The target is bacterial uS17, a protein of the small ribosomal subunit.

Target sequence: MKKRLEGTVVSDRMDKTRVVLVTRSRIHPMYHKELKKSERYKVDDPRNESRTGDRILIEECRPLSREKHWRLLKVIKSNVDYDGTVEDNLGGGG

Starting binder: HQEEEEEEEFELIERQIINTAKRIVNGDDDMEKINRLMKRIIRRLVRLLKKMGLKKFRKQFKKLVKKHKKYRAVILFFYQILKDYANQ

The predicted pose of the binder on its target:
């Protein structure tokens, strides 16, 4: 089964290719709190459907080039929808 | 004077964020180095958030996002990580 990851587009300057950051949340058995680790991928977007700031779902695929082993499956959340996350959501514990 | 010191500290962190964002986008550095820089930045942001309070911090962070449109996605990526730590 091909691996699927959710990430954020951080660059769309290349035609049909996106630079995507993916954060992994690993919970160590002894430590409930774990620091997140980020990975960077080049993602194939042949229709230029995603833009910088988008939250996207990507899937592992056969190598399309030496560095491009991932393809865009869909845009989960577009850049226009993140306005509210800065204003009031940081205080969610209170 | 304390508010000016907090703003100056935020400006220093801002430089670190933007320099790291450039490295991420340009692909010049390996991700182990990038992750160490990000971890340091997040720790500093958490400390500054606790010092300034949520309202002042959020106001400064919004300015950062608006000021650096080119790197907005990476800046908001930092904010998501920070938000996850603040909710613990």
């Amino acid at each position: 089964m091909k691996k699927r990851l959710e990430g954020t587009v951080v660059s769309d300057r290349m035609d049909k290719t996106r630079v995507v950051l993916v954060t992994r949340s690993r919970i160590h058995p002894m430590y409930h709190k774990e620091l997140k680790k980020s990975e960077r991928y080049k993602v194939d977007d042949p229709r230029n459907e995603s833009r910088t700031g988008d939250r996207i779902l990507i899937e592992e695929c056969r190598p399309l080039s030496r560095e491009k082993h991932w393809r865009l499956l869909k845009v989960i959340k577009s850049n226009v929808d993140y306005d509210g996350t800065v204003e009031d959501n940081l205080g969610g514990g209170g | 004077h304390q508010e000016e010191e907090e703003e100056e500290e935020f400006e220093l962190i801002e430089r670190q964020i933007i320099n790291t964002a450039k490295r991420i986008v340009n692909g010049d550095d390996d991700m182990e180095k990038i992750n160490r820089l990000m971890k340091r930045i997040i720790r500093r942001l958490v400390r500054l958030l606790k010092k300034m309070g949520l309202k002042k911090f959020r106001k400064q962070f919004k300015k950062l996002v608006k000021k650096h449109k080119k790197y907005r996605a990476v800046i908001l990526f930092f904010y998501q990580i920070l938000k996850d730590y603040a909710n613990q």

The site spans the target's strand residues Val10, Leu21 and Lys37 to Lys42, the adjoining Lys33 to Lys36 loop, and a helical stretch from Tyr82 to Leu90. All structures and binding outcomes here came from prediction, not measurement. Each trial changed the best binder so far, called the template.

## Trial 1: positions 72 and 77

Arg72 to Pro with Phe77 to Trp, both in helix 4, was predicted to be neutral. Proline gave up packing on target Tyr82, while tryptophan kept target Leu21 and hydrogen-bonded to target Thr23 and Ser38. Loss and gain may have cancelled, and the starting binder remained the template.

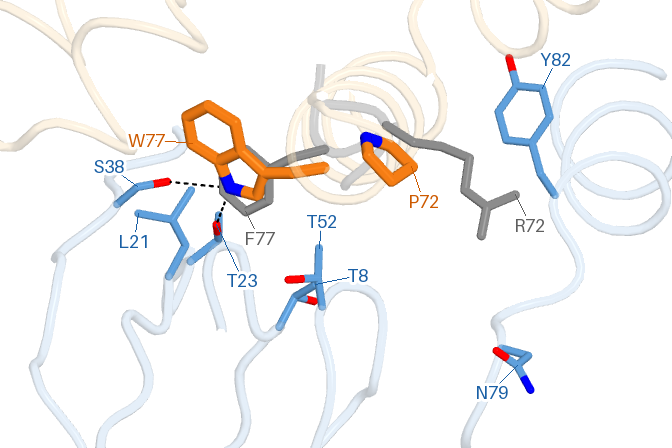
Arg72 to Pro and Phe77 to Trp near target Leu21, Thr23, Ser38 and Tyr82, with old side chains gray, new ones orange and target residues blue. Throughout, dashed lines are the polar contacts of just the one model drawn; the description keeps to bonds found in a majority of the models.

## Trial 2: positions 25 and 76

Val25 to Gln with Leu76 to Val ranked lower and was dropped. Glutamine reached from helix 1 to target Val10, and residue 76 still touched target Tyr82. A polar amide against a nonpolar side chain, or valine's weaker helix propensity, could have been responsible.

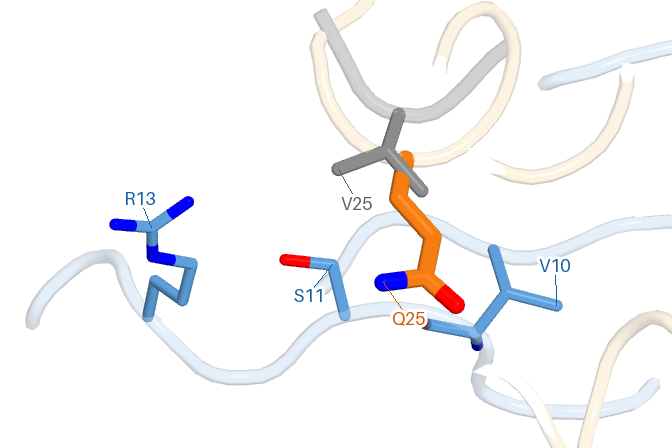
Val25 to Gln beside target Val10, Ser11 and Arg13.

## Trial 3: positions 31 and 34

The calculation favored Met31 to Asp with Ile34 to Val, in helix 2. Methionine had rested on target Ser38 through Arg40. Aspartate instead formed a salt bridge with that arginine, and valine added packing against it. Complementing its charge and shape probably helped, and both changes entered the template.

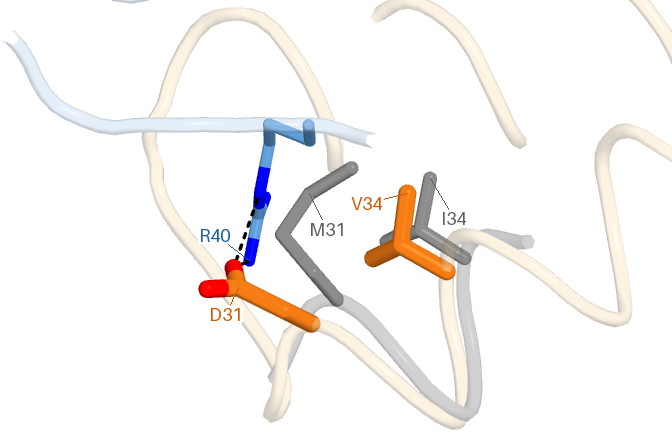
Met31 to Asp and Ile34 to Val at target Arg40, with the old binder overlaid on the new pose.

## Trial 4: positions 24 and 29

Ile24 to Val with Asp29 to Gly was predicted to be deleterious. Residue 24, in helix 1, kept target Leu21 but lost its backbone hydrogen bond to target Arg40. Glycine preserved its own bond to that arginine but may have loosened the loop. Neither was kept.

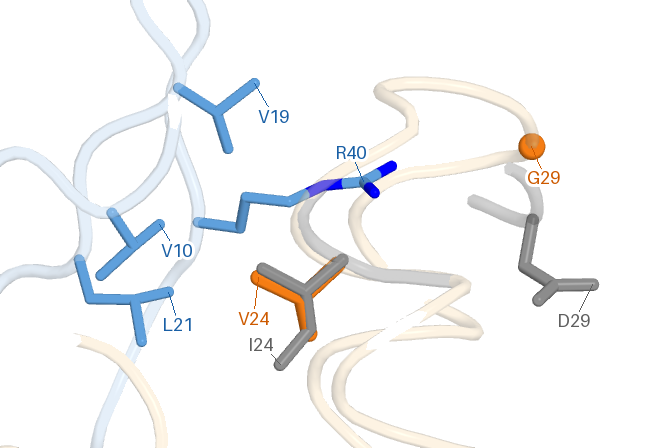
Ile24 to Val and Asp29 to Gly near target Leu21 and Arg40.

## Trial 5: positions 39 and 77

Lys39 to Gln with Phe77 to His ranked higher, and both were carried forward. Lysine had lacked a steady partner, whereas glutamine reached from helix 2 to the backbone of target Lys36 and packed on target Lys37. Histidine retained ring contact with target Leu21 and hydrogen-bonded to target Ser38. Removing a positive charge near target lysines may also have helped.

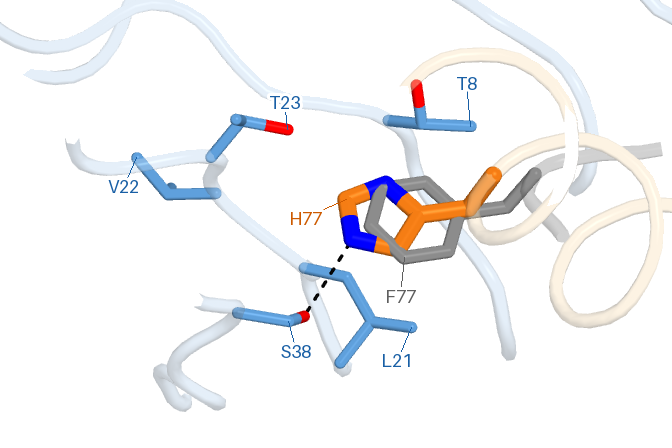
Phe77 to His among target Leu21, Val22, Thr23 and Ser38.

## Trial 6: positions 25 and 28

The calculation was indifferent to Val25 to Ile with Asp28 to His, so the template stood. Isoleucine met target Ser11 as valine had. In the loop, aspartate had only grazed target Arg40, and histidine found no lasting partner.

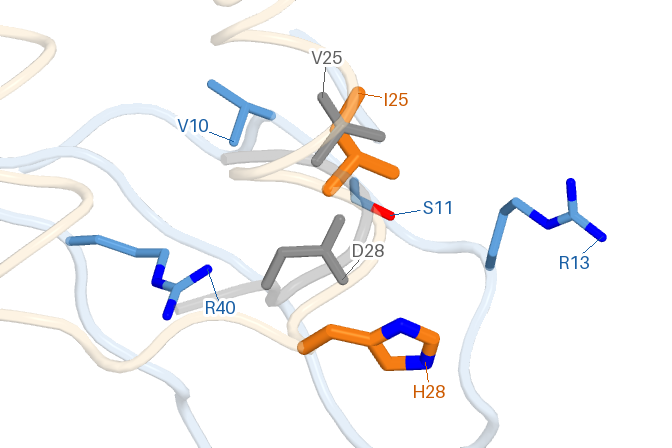
Val25 to Ile and Asp28 to His near target Ser11, Arg13 and Arg40.

## Trial 7: positions 73 and 81

Ala73 to Lys with Ile81 to Phe, in helix 4, was strongly disfavored by the calculation and discarded. Residue 73 moved from target Val10 to Gly53, and residue 81 traded target Ser38 for Lys36 and Lys37. Binder Gln39 lost its hold on those lysines, so the larger side chains may have disturbed the fit.

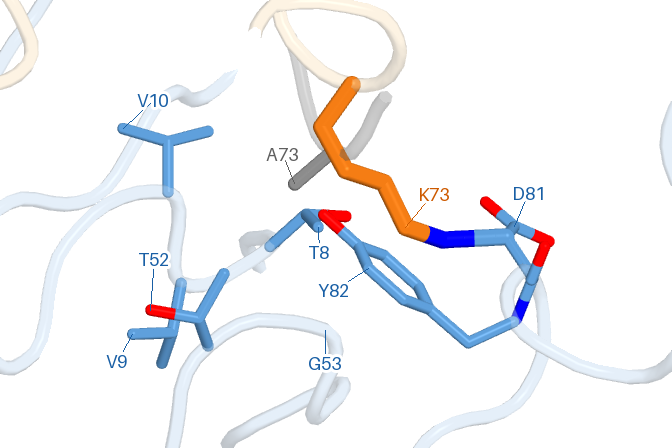
Ala73 to Lys near target Val10, Gly53 and Tyr82.

## Trial 8: positions 34 and 38

Val34 to Gln with Met38 to Asn ranked level with the template and was not adopted. Glutamine still lay against target Arg40. Asparagine, in helix 2, gave up methionine's packing on target Leu21 and Glu39 but hydrogen-bonded to target Ser38, perhaps an even exchange.

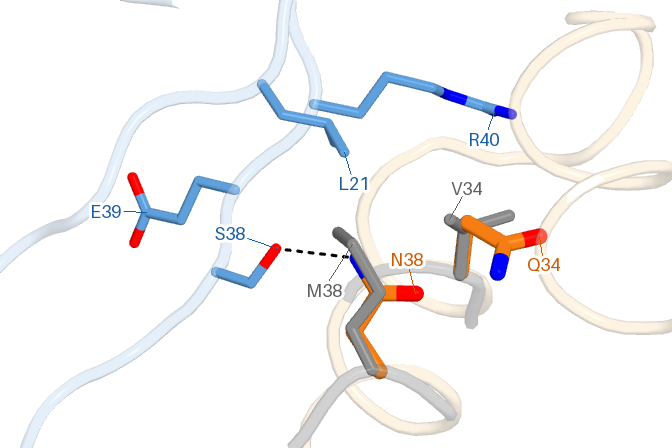
Val34 to Gln and Met38 to Asn near target Leu21, Ser38 and Arg40.

## Trial 9: positions 73 and 80

Ala73 to Leu with Gln80 to Leu was predicted to be beneficial, and the pair joined the template. Residue 73 exchanged target Val10 for the ring of Tyr82, and residue 80 settled against target Asn89, which glutamine had only brushed. Both leucines plausibly improved packing between helix 4 and the target's helical stretch.

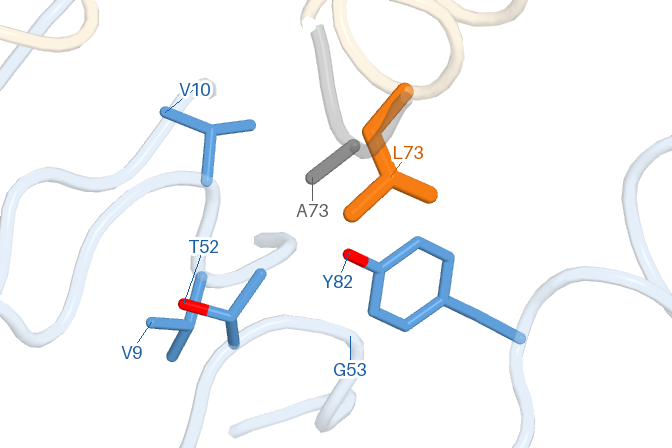
Ala73 to Leu near target Val10 and Tyr82.

## Trial 10: positions 24 and 66

Ile24 to Val with Lys66 to Arg ranked lower and was set aside. Valine kept target Leu21 and the backbone bond to target Arg40, but no longer packed against the arginine. Residue 66, in helix 3, had little target contact in either form, which made the shorter valine the likelier cause.

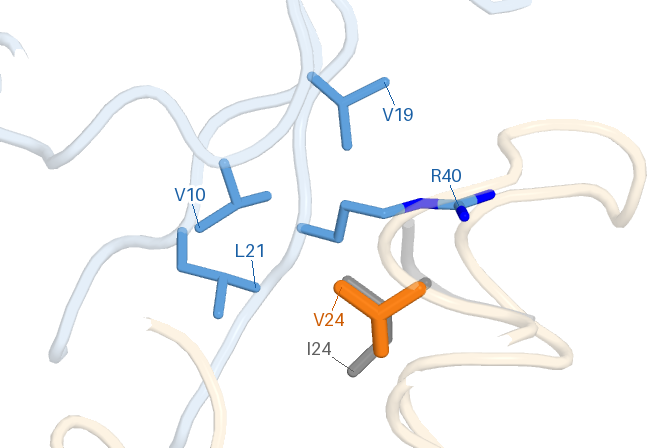
Ile24 to Val among target Val10, Val19, Leu21 and Arg40.

## Trial 11: positions 24 and 43

The calculation disfavored Ile24 to Val with Arg43 to Lys, leaving the template in place. In helix 2, lysine avoided the old approach to like-charged target Arg26. Valine retained isoleucine's partners, but binder Asp28 lost its bond to target Arg40, and binder Ile42 and Val46 left target Leu35. Three lower-ranking pairs shared Val24, implicating it without isolating it.

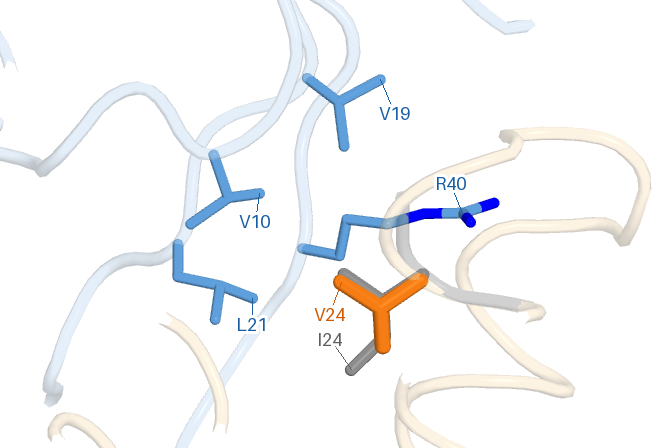
Ile24 to Val near target Leu21 and Arg40.

## Trial 12: positions 29 and 72

Asp29 to Asn with Arg72 to Glu was predicted to be deleterious and was not retained. Residue 29 kept its backbone bond to target Arg40 but lost the one to target Lys42. Glutamate forfeited arginine's packing on target Tyr82 and salt bridge to target Asp83. Both changes worsened the charge match, a possible explanation.

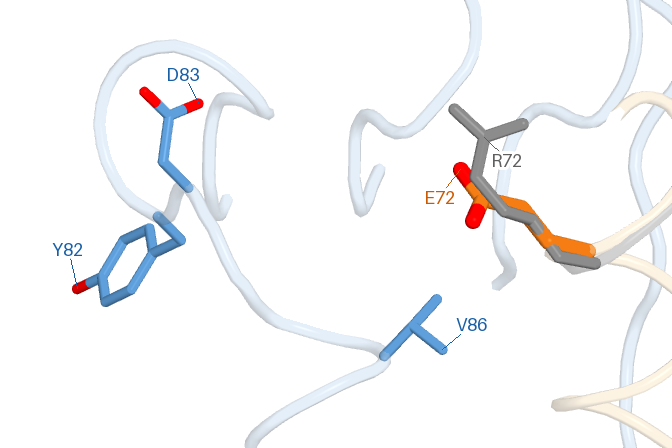
Arg72 to Glu near target Tyr82, Asp83 and Val86.

## Trial 13: positions 70 and 72

Lys70 to Glu with Arg72 to Ala was predicted to be neutral, and the template was unchanged. Loop residue 70 had no steady partner before or after. Alanine also lost the bridge to target Asp83, suggesting that it was dispensable, although new packing elsewhere may have compensated.

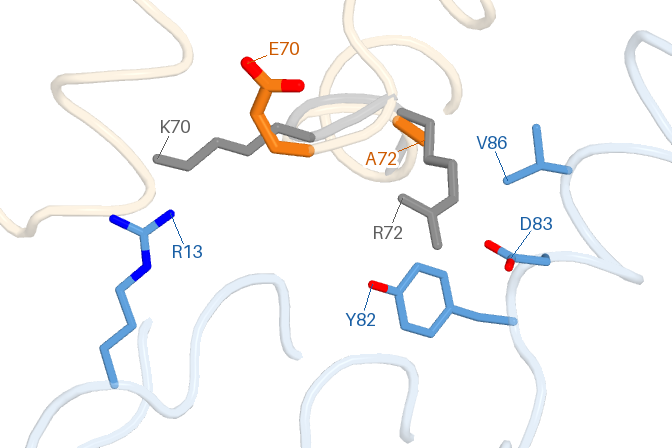
Lys70 to Glu and Arg72 to Ala, shown with target Arg13, Tyr82, Asp83 and Val86.

## Trial 14: positions 31 and 38

Asp31 to Glu with Met38 to His ranked far lower and was dropped. Despite keeping the charge, the longer glutamate lost the salt bridge to target Arg40. Histidine held only target Ser38, where methionine had also covered Leu21, Glu39 and Arg40. Backbone bonds from binder Arg23 and Ile24 to that arginine vanished too, suggesting that the cluster depended on precise geometry.

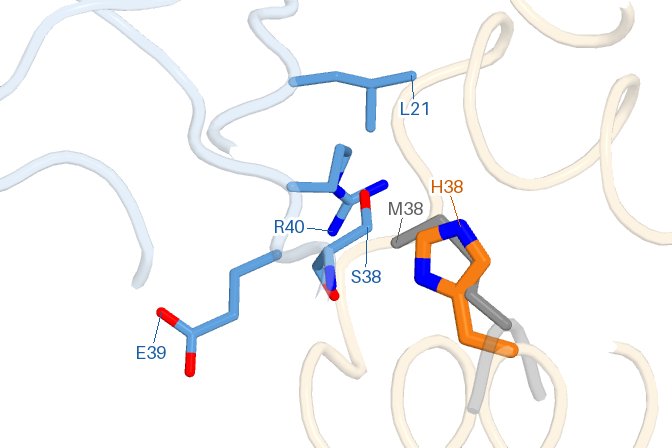
Met38 to His beside target Leu21, Ser38, Glu39 and Arg40.

## Trial 15: positions 31 and 73

The calculation strongly disfavored Asp31 to Asn with Leu73 to Tyr, and neither was kept. Uncharged asparagine replaced the salt bridge with a hydrogen bond to the backbone of target Arg40. Tyrosine left target Tyr82 for Thr52 and Gly53, and the binder shifted. Lost charge or added bulk could have been responsible.

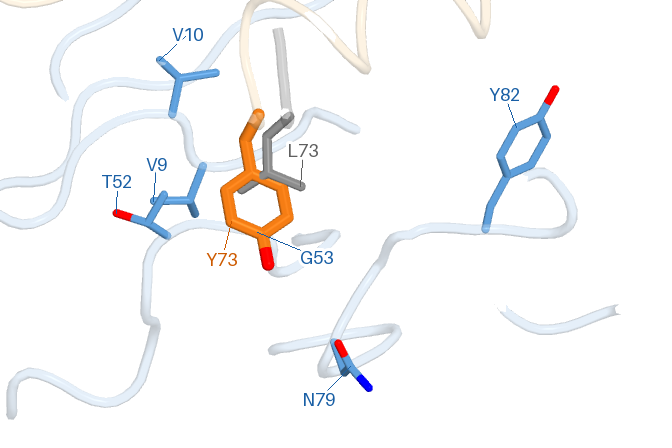
Leu73 to Tyr near target Thr52, Gly53 and Tyr82.

## Trial 16: positions 23 and 85

Arg23 to Glu with Tyr85 to Thr was predicted to be strongly deleterious and was discarded. Residue 23, in helix 1, kept its backbone bond to target Arg40. At the end of helix 4, threonine lost tyrosine's packing on target Lys33 and Leu35, and binder Ile42 and Val46 also left that leucine. The ring may have organized this patch.

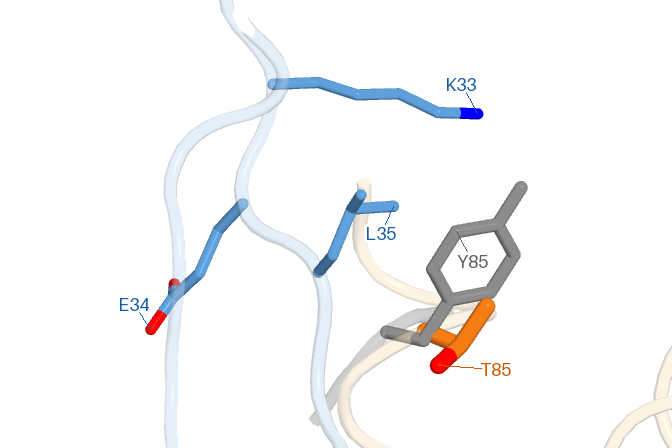
Tyr85 to Thr beside target Lys33, Glu34 and Leu35.

## What the target wants

The best design came from trial 9. It carried Asp31, Val34, Gln39, Leu73, His77 and Leu80, and ranked far higher than the start, with a confidently predicted interface.

Final binder: HQEEEEEEEFELIERQIINTAKRIVNGDDDDEKVNRLMQRIIRRLVRLLKKMGLKKFRKQFKKLVKKHKKYRLVILHFYLILKDYANQ

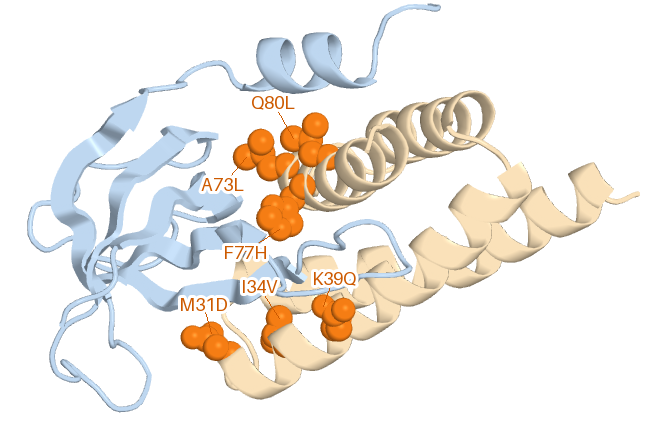
The final complex, with the target pale blue, the binder pale orange and changed side chains as orange spheres.

Changes came in pairs, so individual preferences remained inferences. The predictions favored surrounding target Arg40 with a short acid at binder position 31, packing from binder Ile24, Val34 and Met38, and backbone hydrogen bonds from the end of helix 1 and its loop. Polar replacements at 34 and 38 were tolerated together.

Along binder helix 4, they favored leucines at 73 and 80 against target Tyr82 and Asn89, a hydrogen-bonding ring at 77 between target Leu21 and Ser38, and tyrosine at 85 over target Leu35. Neutral glutamine at 39 appeared to suit the neighboring target lysines.

The calculation disfavored pairs that shortened binder Ile24 or Tyr85, replaced Asp29, lengthened or neutralized Asp31, or put lysine or tyrosine at 73.